# Reshaping a minibinder's interface with flavodoxin

The target is flavodoxin from Planococcaceae.

Target sequence: MLQVLILYTSSTGHTEEIADLLEKQLDSRMCKVTSENFEMGDMETRHLLQFDGILFGTYTYDDGDLPFETDIFCDTLRTVDLTGKVVGVFGSGDTAYEQFCSAVDLMKMEFTQQNAQVIQHSVKIDLSPDTQEDLQSIKKLADEFQQTTLNLISLKETGNV

Starting minibinder: MPDREEEEELYEEVRELLDTPDDMDGDFREILREFFEAFREILEFARDDPEERREFLARAIQRYYRRLKRTSKDDSDVELFKKIAIRMFRYIAR

Predicted starting complex, target first:
């Protein structure tokens, strides 16, 4: 069974809604999902390493910067080597602001710098996930993440990593 | 609500930082002073509502952190703010 972490922070609940939908899209016969809402400074680096894949969610604050708690997470992340791990990134924002969901893009870069295999497709939702396009984007991330994680674990088991 | 001893220790620590002359960048000192005053106000008006305390402090942290990031030339000031903010948040989240 794939060990999956859905790790997110949410201010108004919008990022949590995406996390819940992602969990519902993952095949429960294939994935054992742990879903965690993180707060300031409570993540240990070894926790990330227990999982085969991580779906990471953050909101974007109104000026396009990372939320404080996400920036604190980055300090922890920079001490971790994620070689052999798959990461997908998602988040919510508000299209009223010029830098829509820029925290999602920043976190893709941060995870890439730590050697994760980052799924190219990311989920960026305006407020709540309530359109057909939103649901299709969520399904795409979940499907690609699950398949990529399965493929990578299969390579490790055959010694072809 | 966390106990009074921890609250008083936090206040003393921050007050000592603010009272130390010329060791701290003036912009950072002003940010820290305003942030500390906001924290005290939150404790007064939301003393009996932990969810409200958490919400207001999280927004205050974001506001002052962004101002700090735009004006700071010293990573040590940013790191100090992070430590203080985390400690304040843990204090009120209990």
């Amino acid at each position: 069974m794939l060990q999956v972490l859905i790790l997110y922070t949410s201010s108004t609940g919008h990022t949590e809604e995406i996390a819940d939908l992602l969990e519902k899209q993952l095949d429960s016969r294939m994935c054992k999902v742990t879903s965690e809402n993180f707060e300031m400074g409570d993540m240990e680096t070894r926790h990330l390493l227990q999982f085969d894949g991580i779906l990471f969610g953050t909101y974007t604050y109104d000026d396009g910067d990372l939320p404080f708690e996400t920036d604190i997470f980055c300090d922890t992340l920079r001490t971790v080597d994620l070689t052999g791990k798959v990461v997908g990134v998602f988040g919510s924002g508000d299209t009223a602001y010029e830098q829509f969901c820029s925290a999602v893009d920043l976190m893709k870069m941060e995870f890439t710098q730590q050697n994760a295999q980052v799924i190219q497709h990311s989920v960026k939702i305006d407020l709540s996930p309530d359109t057909q396009e939103d649901l299709q984007s969520i399904k795409k991330l979940a499907d690609e993440f699950q398949q990529t994680t399965l493929n990578l674990i299969s390579l490790k088991e055959t010694g072809n990593v | 609500m966390p106990d009074r001893e921890e609250e008083e220790e936090l206040y003393e620590e921050v007050r000592e930082l603010l009272d130390t002359p010329d060791d701290m960048d003036g912009d950072f000192r002003e940010i820290l002073r305003e942030f500390f005053e906001a924290f005290r106000e939150i404790l007064e008006f939301a003393r009996d509502d932990p969810e409200e305390r958490r919400e207001f402090l999280a927004r205050a942290i974001q506001r002052y952190y962004r101002r700090l990031k735009r004006t700071s030339k010293d990573d040590s000031d940013v790191e100090l703010f992070k430590k203080i903010a985390i400690r304040m948040f843990r204090y009120i989240a209990r």

Every structure and every effect on binding described here comes from computation, not from experiment.

## Helices 3 and 4 around the target's Phe68

Round 1 makes the substitutions Y65R, R66K, K82L and I86K in the starting design, and the result is expected to be a much weaker binder. In the parent, Tyr65 on helix 3 and Lys82 and Ile86 on helix 4 all lie against the target's Phe68, while the binder's Arg66 pairs with target Asp62 and Asp63. The variant cannot be placed reliably on the target, and no single substitution can be blamed.

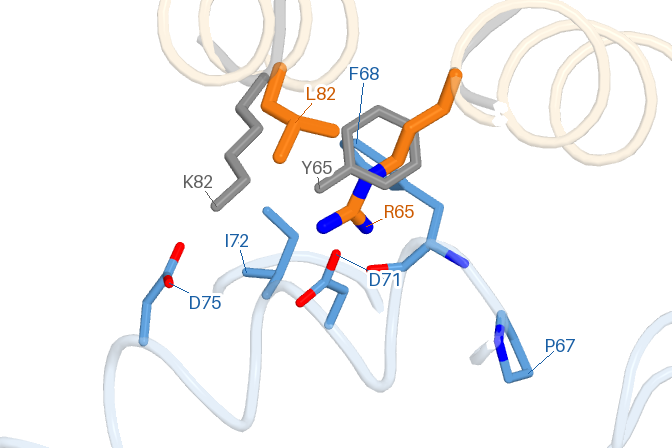
Y65R and K82L overlaid on the parent's pose, with old side chains gray, new ones orange, and target residues including Phe68, Asp71 and Asp75 blue. The close-ups each come from a single predicted structure, whose polar contacts are dashed; a bond that most other predictions lack is treated as absent in the text.

Round 2 tries F81E alone, on helix 4, and a much weaker binder is expected. The parent's Phe81 rests against the target's Phe68, whereas the variant has no dependable binding position. A carboxylate is costly to remove from water, which probably makes it a poor neighbour for that ring.

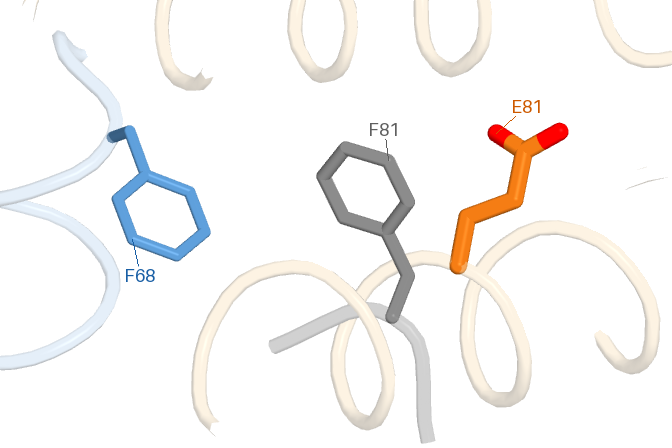
F81E overlaid on the parent's pose, beside target Phe68.

Round 3 places the opposite charge there with F81R. This too is expected to be a far weaker binder, and its placement is again uncertain. Since both charges fare badly, position 81 appears to need a nonpolar surface facing the target's Phe68.

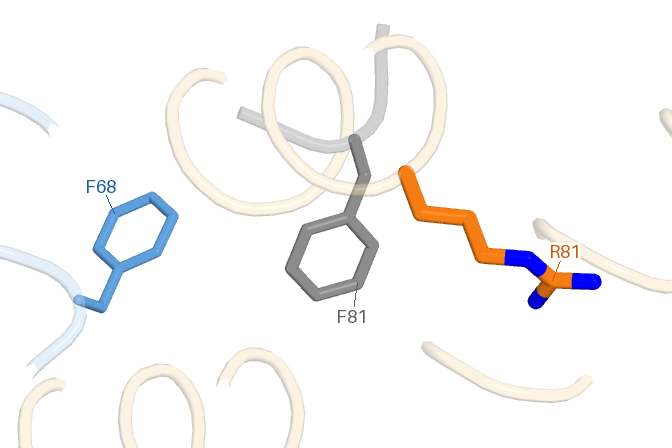
F81R overlaid on the parent's pose, beside target Phe68.

Round 4 shortens a helix 3 side chain with Q62N, giving what is expected to be a stronger binder and the new parent. Like the glutamine, Asn62 touches the target's Tyr61 and Phe68 and hydrogen-bonds to the Phe68 backbone. It trades a hydrogen bond with target Glu69 for one with Tyr61. The shorter amide may fit these loops with less flexibility to lose on binding.

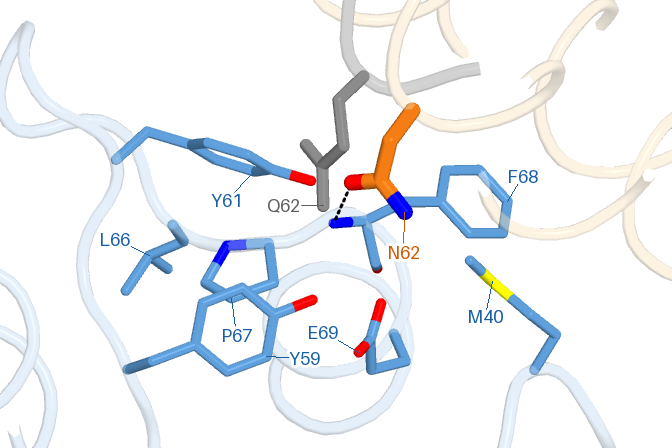
Q62N among target residues including Tyr61, Phe68 and Glu69.

## The target's Met40 and the acidic rim

Round 5 combines I61M and R66Q on helix 3, and the variant is expected to be a weaker binder. Met61 keeps the isoleucine's contacts with the target's Met40 and Phe68. The binder's Gln66 gives up salt bridges to target Asp62 and Asp63, but hydrogen-bonds to the backbone of target Leu66. Either that exchange or the more flexible methionine could be responsible.

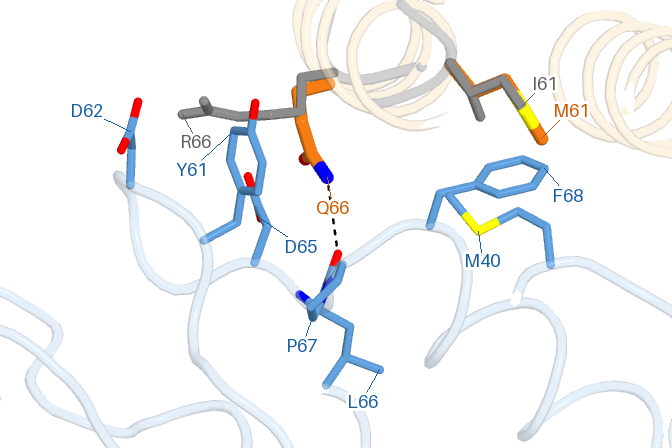
R66Q and I61M with target residues including Met40, Asp62, Leu66 and Phe68.

In round 6, R54F, A58G, K69R and F89I yield what is expected to be a much weaker binder. The new Phe54 and Ile89 both touch the target's Met40, and Arg69 preserves the salt bridge to target Asp71. Elsewhere, however, the binder's Asn62 loses its bond to the target's Phe68 backbone, and its Arg66 loses its salt bridges. Glycine may also loosen helix 3, though these effects cannot be separated.

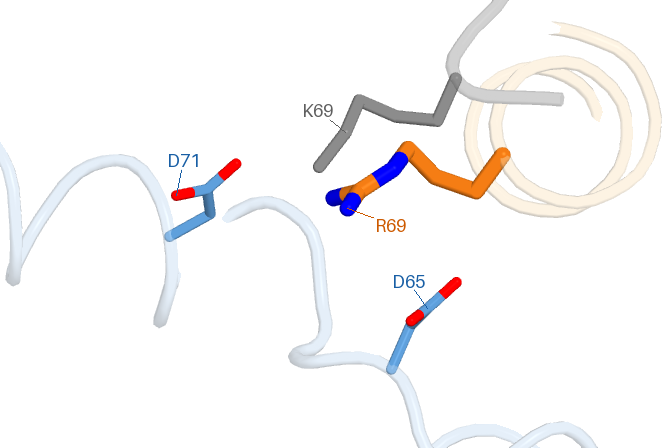
K69R with target Asp65 and Asp71.

Round 7 introduces Y65T, E79M, K82R and F89V. The expectation is a far weaker binder, with no reliable bound structure to inspect. The parent's Tyr65 covers target Phe68 and hydrogen-bonds to target Asp71, while its Phe89 meets target Glu39 and Met40. Short, branched side chains plausibly cannot reach as far as those rings.

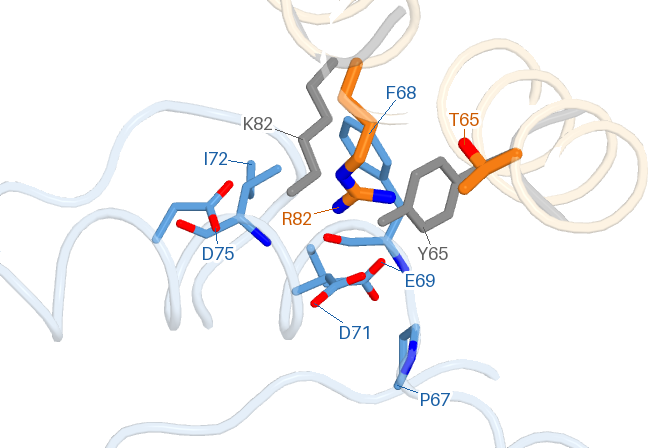
K82R and Y65T overlaid on the parent's pose, near target Phe68, Asp71, Ile72 and Asp75.

Round 8, with I61V, N62R, E79Q and F89R, is expected to produce a weaker binder. Arg62 and Arg89 form salt bridges with the target's Glu69 and Glu39 respectively, and Gln79 removes a negative charge near target Asp75. However, Val61 no longer reaches target Met40, position 62 loses its backbone hydrogen bond, and the binder's Ile86 leaves target Phe68. Added charge pairs seem not to make up for a poorer fit.

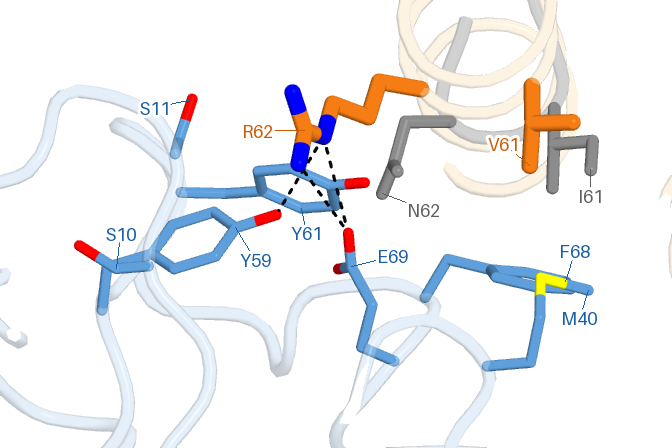
N62R and I61V with target residues including Ser11, Met40, Tyr59, Phe68 and Glu69.

Round 9 makes the single substitution K82S, and a weaker binder is expected. The parent's Lys82 does double duty: its hydrocarbon stem lies along the target's Phe68 and Ile72, and its amine pairs with target Asp75. Serine retains only the Phe68 contact, and the binder's Ile86 also parts from Ile72. Both length and charge probably matter here.

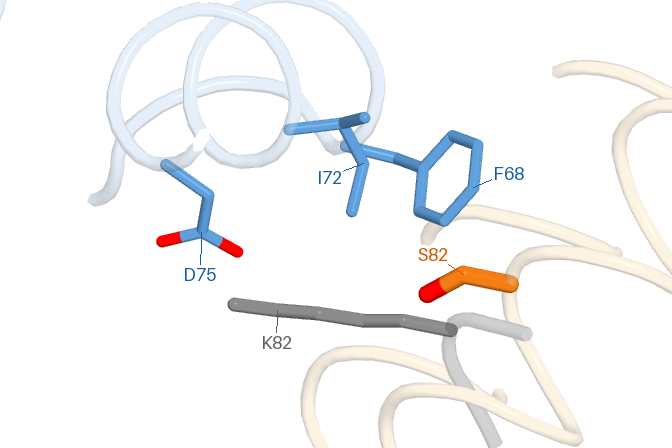
K82S with target Phe68, Ile72 and Asp75.

## The target's loop from Tyr61 to Pro67

Round 10 brings together I61M, Y65W, R66K and K82R, which are expected to make a much weaker binder. Each keeps its chemical class, yet no trustworthy pose emerges. The parent's Ile61, Tyr65 and Lys82 all border the target's Phe68, so changing their shapes together may spoil a close fit.

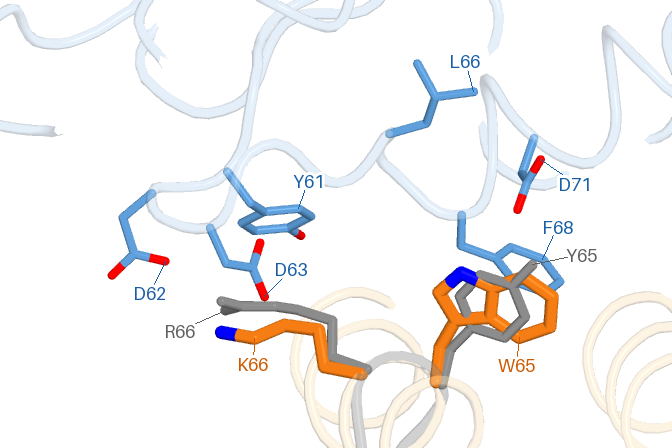
R66K and Y65W overlaid on the parent's pose, near target Tyr61, Asp62, Asp63, Phe68 and Asp71.

Round 11 pairs R66H with F89W. This design is expected to be a stronger binder, and both substitutions carry forward. His66 gives up the arginine's salt bridges, nestles against the target's Tyr61, Asp65 and Pro67, and hydrogen-bonds to the backbone of target Leu66. Trp89 stays on target Met40, while the binder's Asn62 loses its hydrogen bond to Tyr61. A compact ring may suit this loop better than a long charged chain, although the tryptophan could also account for the gain.

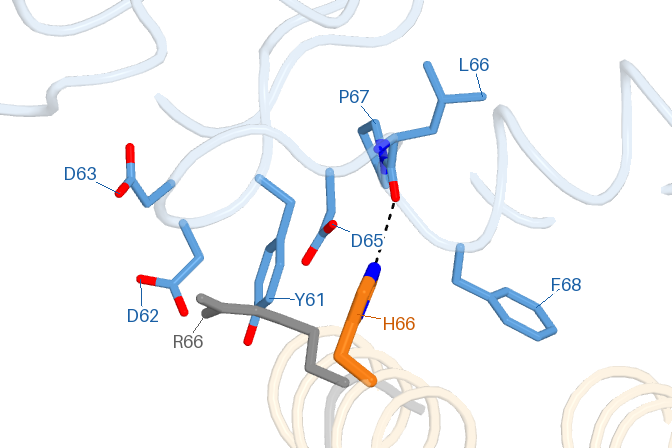
R66H with target residues including Tyr61, Asp65, Leu66 and Pro67.

## The hydrophobic centre and its polar neighbours

With A58P, I61L, F81I and I86M, round 12 is expected to give a weaker binder. Leu61 and Ile81 lose steady contact with the target, and Met86 keeps target Ile72 but not Phe68. The binder's Trp89 now reaches Phe68, apparently without compensating. Hydrophobic character alone seems insufficient around that ring, and proline may also strain helix 3.

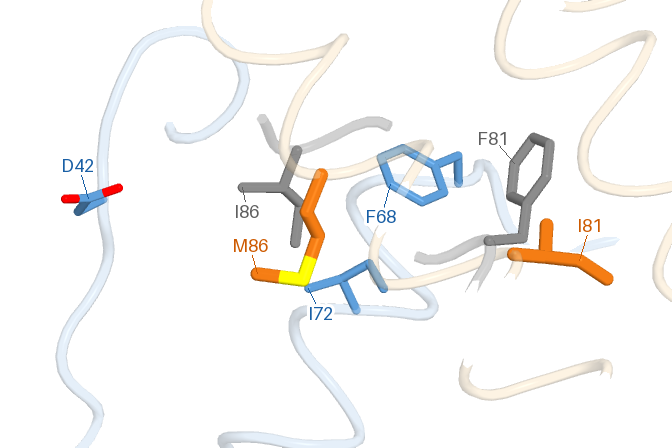
I86M and F81I with target Asp42, Phe68 and Ile72.

Round 13 applies Y65R, K69A, I86F and W89G, and a far weaker binder is expected. The substitutions remove Tyr65 and Lys69, the parent's polar partners for target Asp71, along with the ring that covers target Met40. These losses are plausible causes, but the variant's placement is too uncertain to show its contacts.

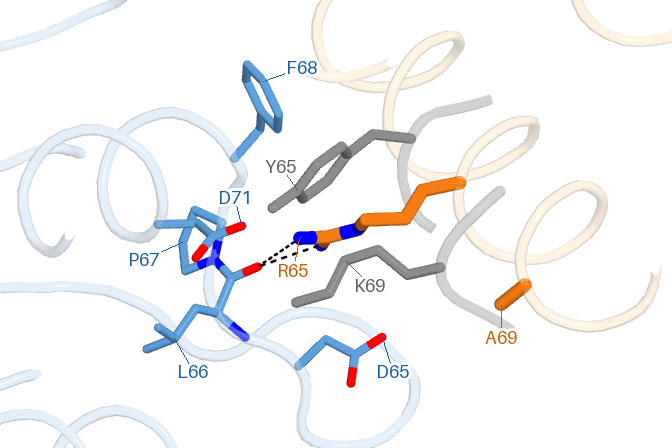
Y65R and K69A with target residues including Asp65, Phe68 and Asp71.

Round 14 tests I61L, F81Q, K82L and R90T, a set also expected to make a much weaker binder. The parent's Ile61, Phe81 and Lys82 surround target Phe68, and its Arg90 pairs with target Asp42. No convincing complex is predicted. A polar residue at position 81 is a reasonable suspect given rounds 2 and 3, though it is not isolated here.

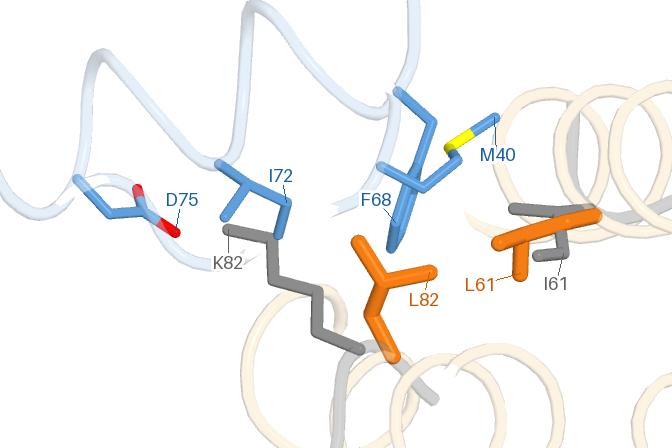
K82L and I61L overlaid on the parent's pose, near target Met40, Phe68, Ile72 and Asp75.

In round 15, N62V alone is expected to make a much weaker binder. Valine still touches the target's Tyr61, but its side chain cannot hydrogen-bond to the backbone of target Phe68. The binder's His66 also loses target Pro67, and its Lys69 loses target Asp71. This suggests that the amide at position 62 helps hold helix 3 in register with the loop.

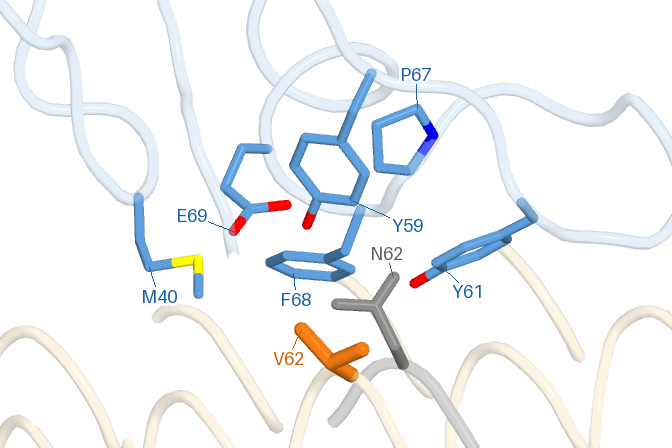
N62V with target residues including Tyr61, Pro67, Phe68 and Glu69.

## From the target's Glu69 to its Glu39–Asp42 loop

Round 16 introduces E12R, R54K, A58H and R94Q. The variant is expected to be a stronger binder and becomes the parent. Where Ala58 only grazes target Met40, His58 lies against the target's Ser11, Met40 and Glu69 and hydrogen-bonds to its Tyr59 and Glu69. Lys54 forms a salt bridge with target Glu39, and the binder's Asn62 gains a hydrogen bond to Glu69. Since Arg12 and Gln94 make no lasting contact, the helix 3 substitutions are the likelier contributors, though neither is tested alone.

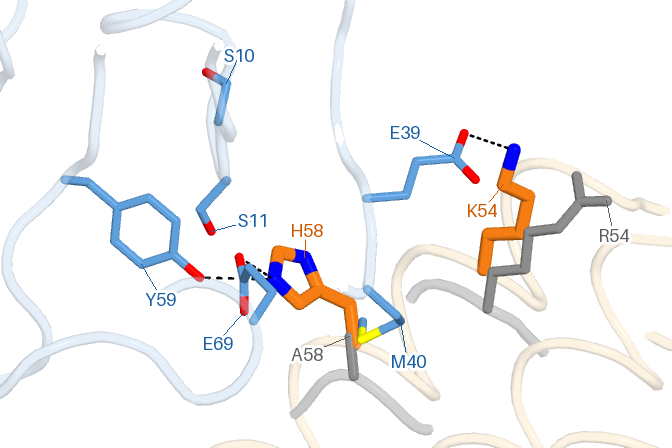
A58H and R54K with target residues including Ser11, Glu39, Met40, Tyr59 and Glu69.

Round 17 combines N62I, H66R, F81L and A85Y, and the result is expected to be a far weaker binder. Ile62 lacks the asparagine's hydrogen bonds, Arg66 pairs with target Asp62 but loses much of the histidine's loop contact, and Leu81 falls away from target Phe68. Tyr85 touches the target's Met40 and Phe68, and the whole binder shifts. Lost anchors, or added bulk in place of alanine, could explain the move.

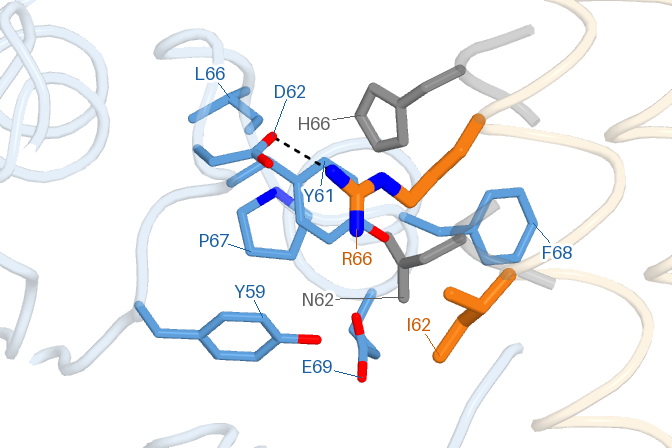
H66R and N62I with target residues including Tyr61, Asp62, Pro67, Phe68 and Glu69.

Round 18 makes E7L, R63I, T71V and R90H. A stronger binder is expected, and all four are kept. His90 replaces a salt bridge to target Asp42 with a hydrogen bond, and the binder's Ile86 now touches Asp42 too, while its Ile61 leaves target Met40. Leu7 and Val71 have no steady contact with the target, and Ile63 only brushes target Tyr61. These modest changes do not clearly explain the gain.

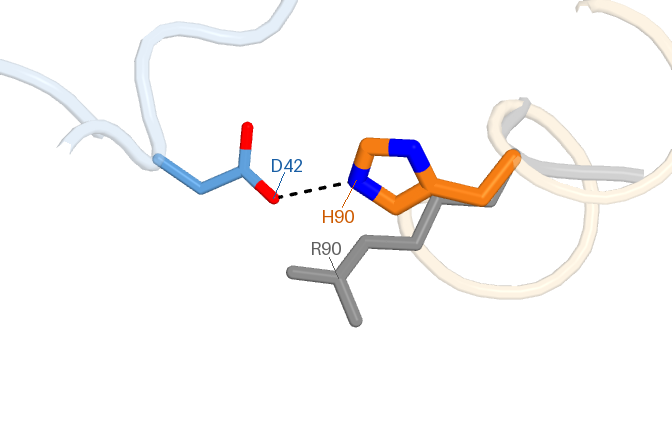
R90H with target Asp42.

## The interface as a whole

The round 18 design is the best overall, and it is expected to be a much stronger binder than the starting design. It carries E7L, E12R, R54K, A58H, Q62N, R63I, R66H, T71V, F89W, R90H and R94Q.

Its sequence: MPDREELEELYREVRELLDTPDDMDGDFREILREFFEAFREILEFARDDPEERKEFLHRAINIYYHRLKRVSKDDSDVELFKKIAIRMWHYIAQ

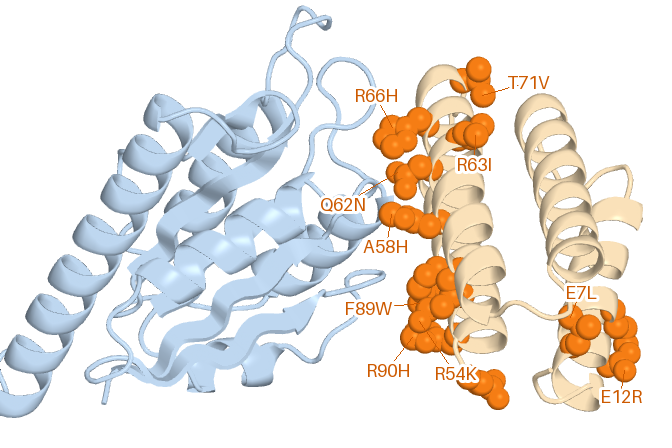
The final complex, with the target pale blue, the binder pale orange and side chains that differ from the start as orange spheres.

The predictions favor a binder that closely surrounds the target's Phe68 with Ile61, Tyr65, Phe81, Lys82, Ala85 and Ile86. Single substitutions give the clearest guidance: a nonpolar ring rather than a charge at binder position 81, a long positive side chain at 82, and a short amide at 62 that can bond to the target's backbone.

Around this centre, the predictions favor rings that can also hydrogen-bond, although the evidence comes from combined substitutions. These are histidine at binder position 58 for target Tyr59 and Glu69, histidine at 66 for the target's Tyr61–Pro67 loop, and tryptophan at 89 with histidine at 90 for its Glu39–Asp42 loop. The binder's Tyr65 and Lys69 supply the partners for target Asp71.

The predictions disfavor a branched hydrophobic residue at position 62, reshaping several neighbours of the target's Phe68 at once, and adding salt bridges at the expense of close packing, even on a surface this acidic.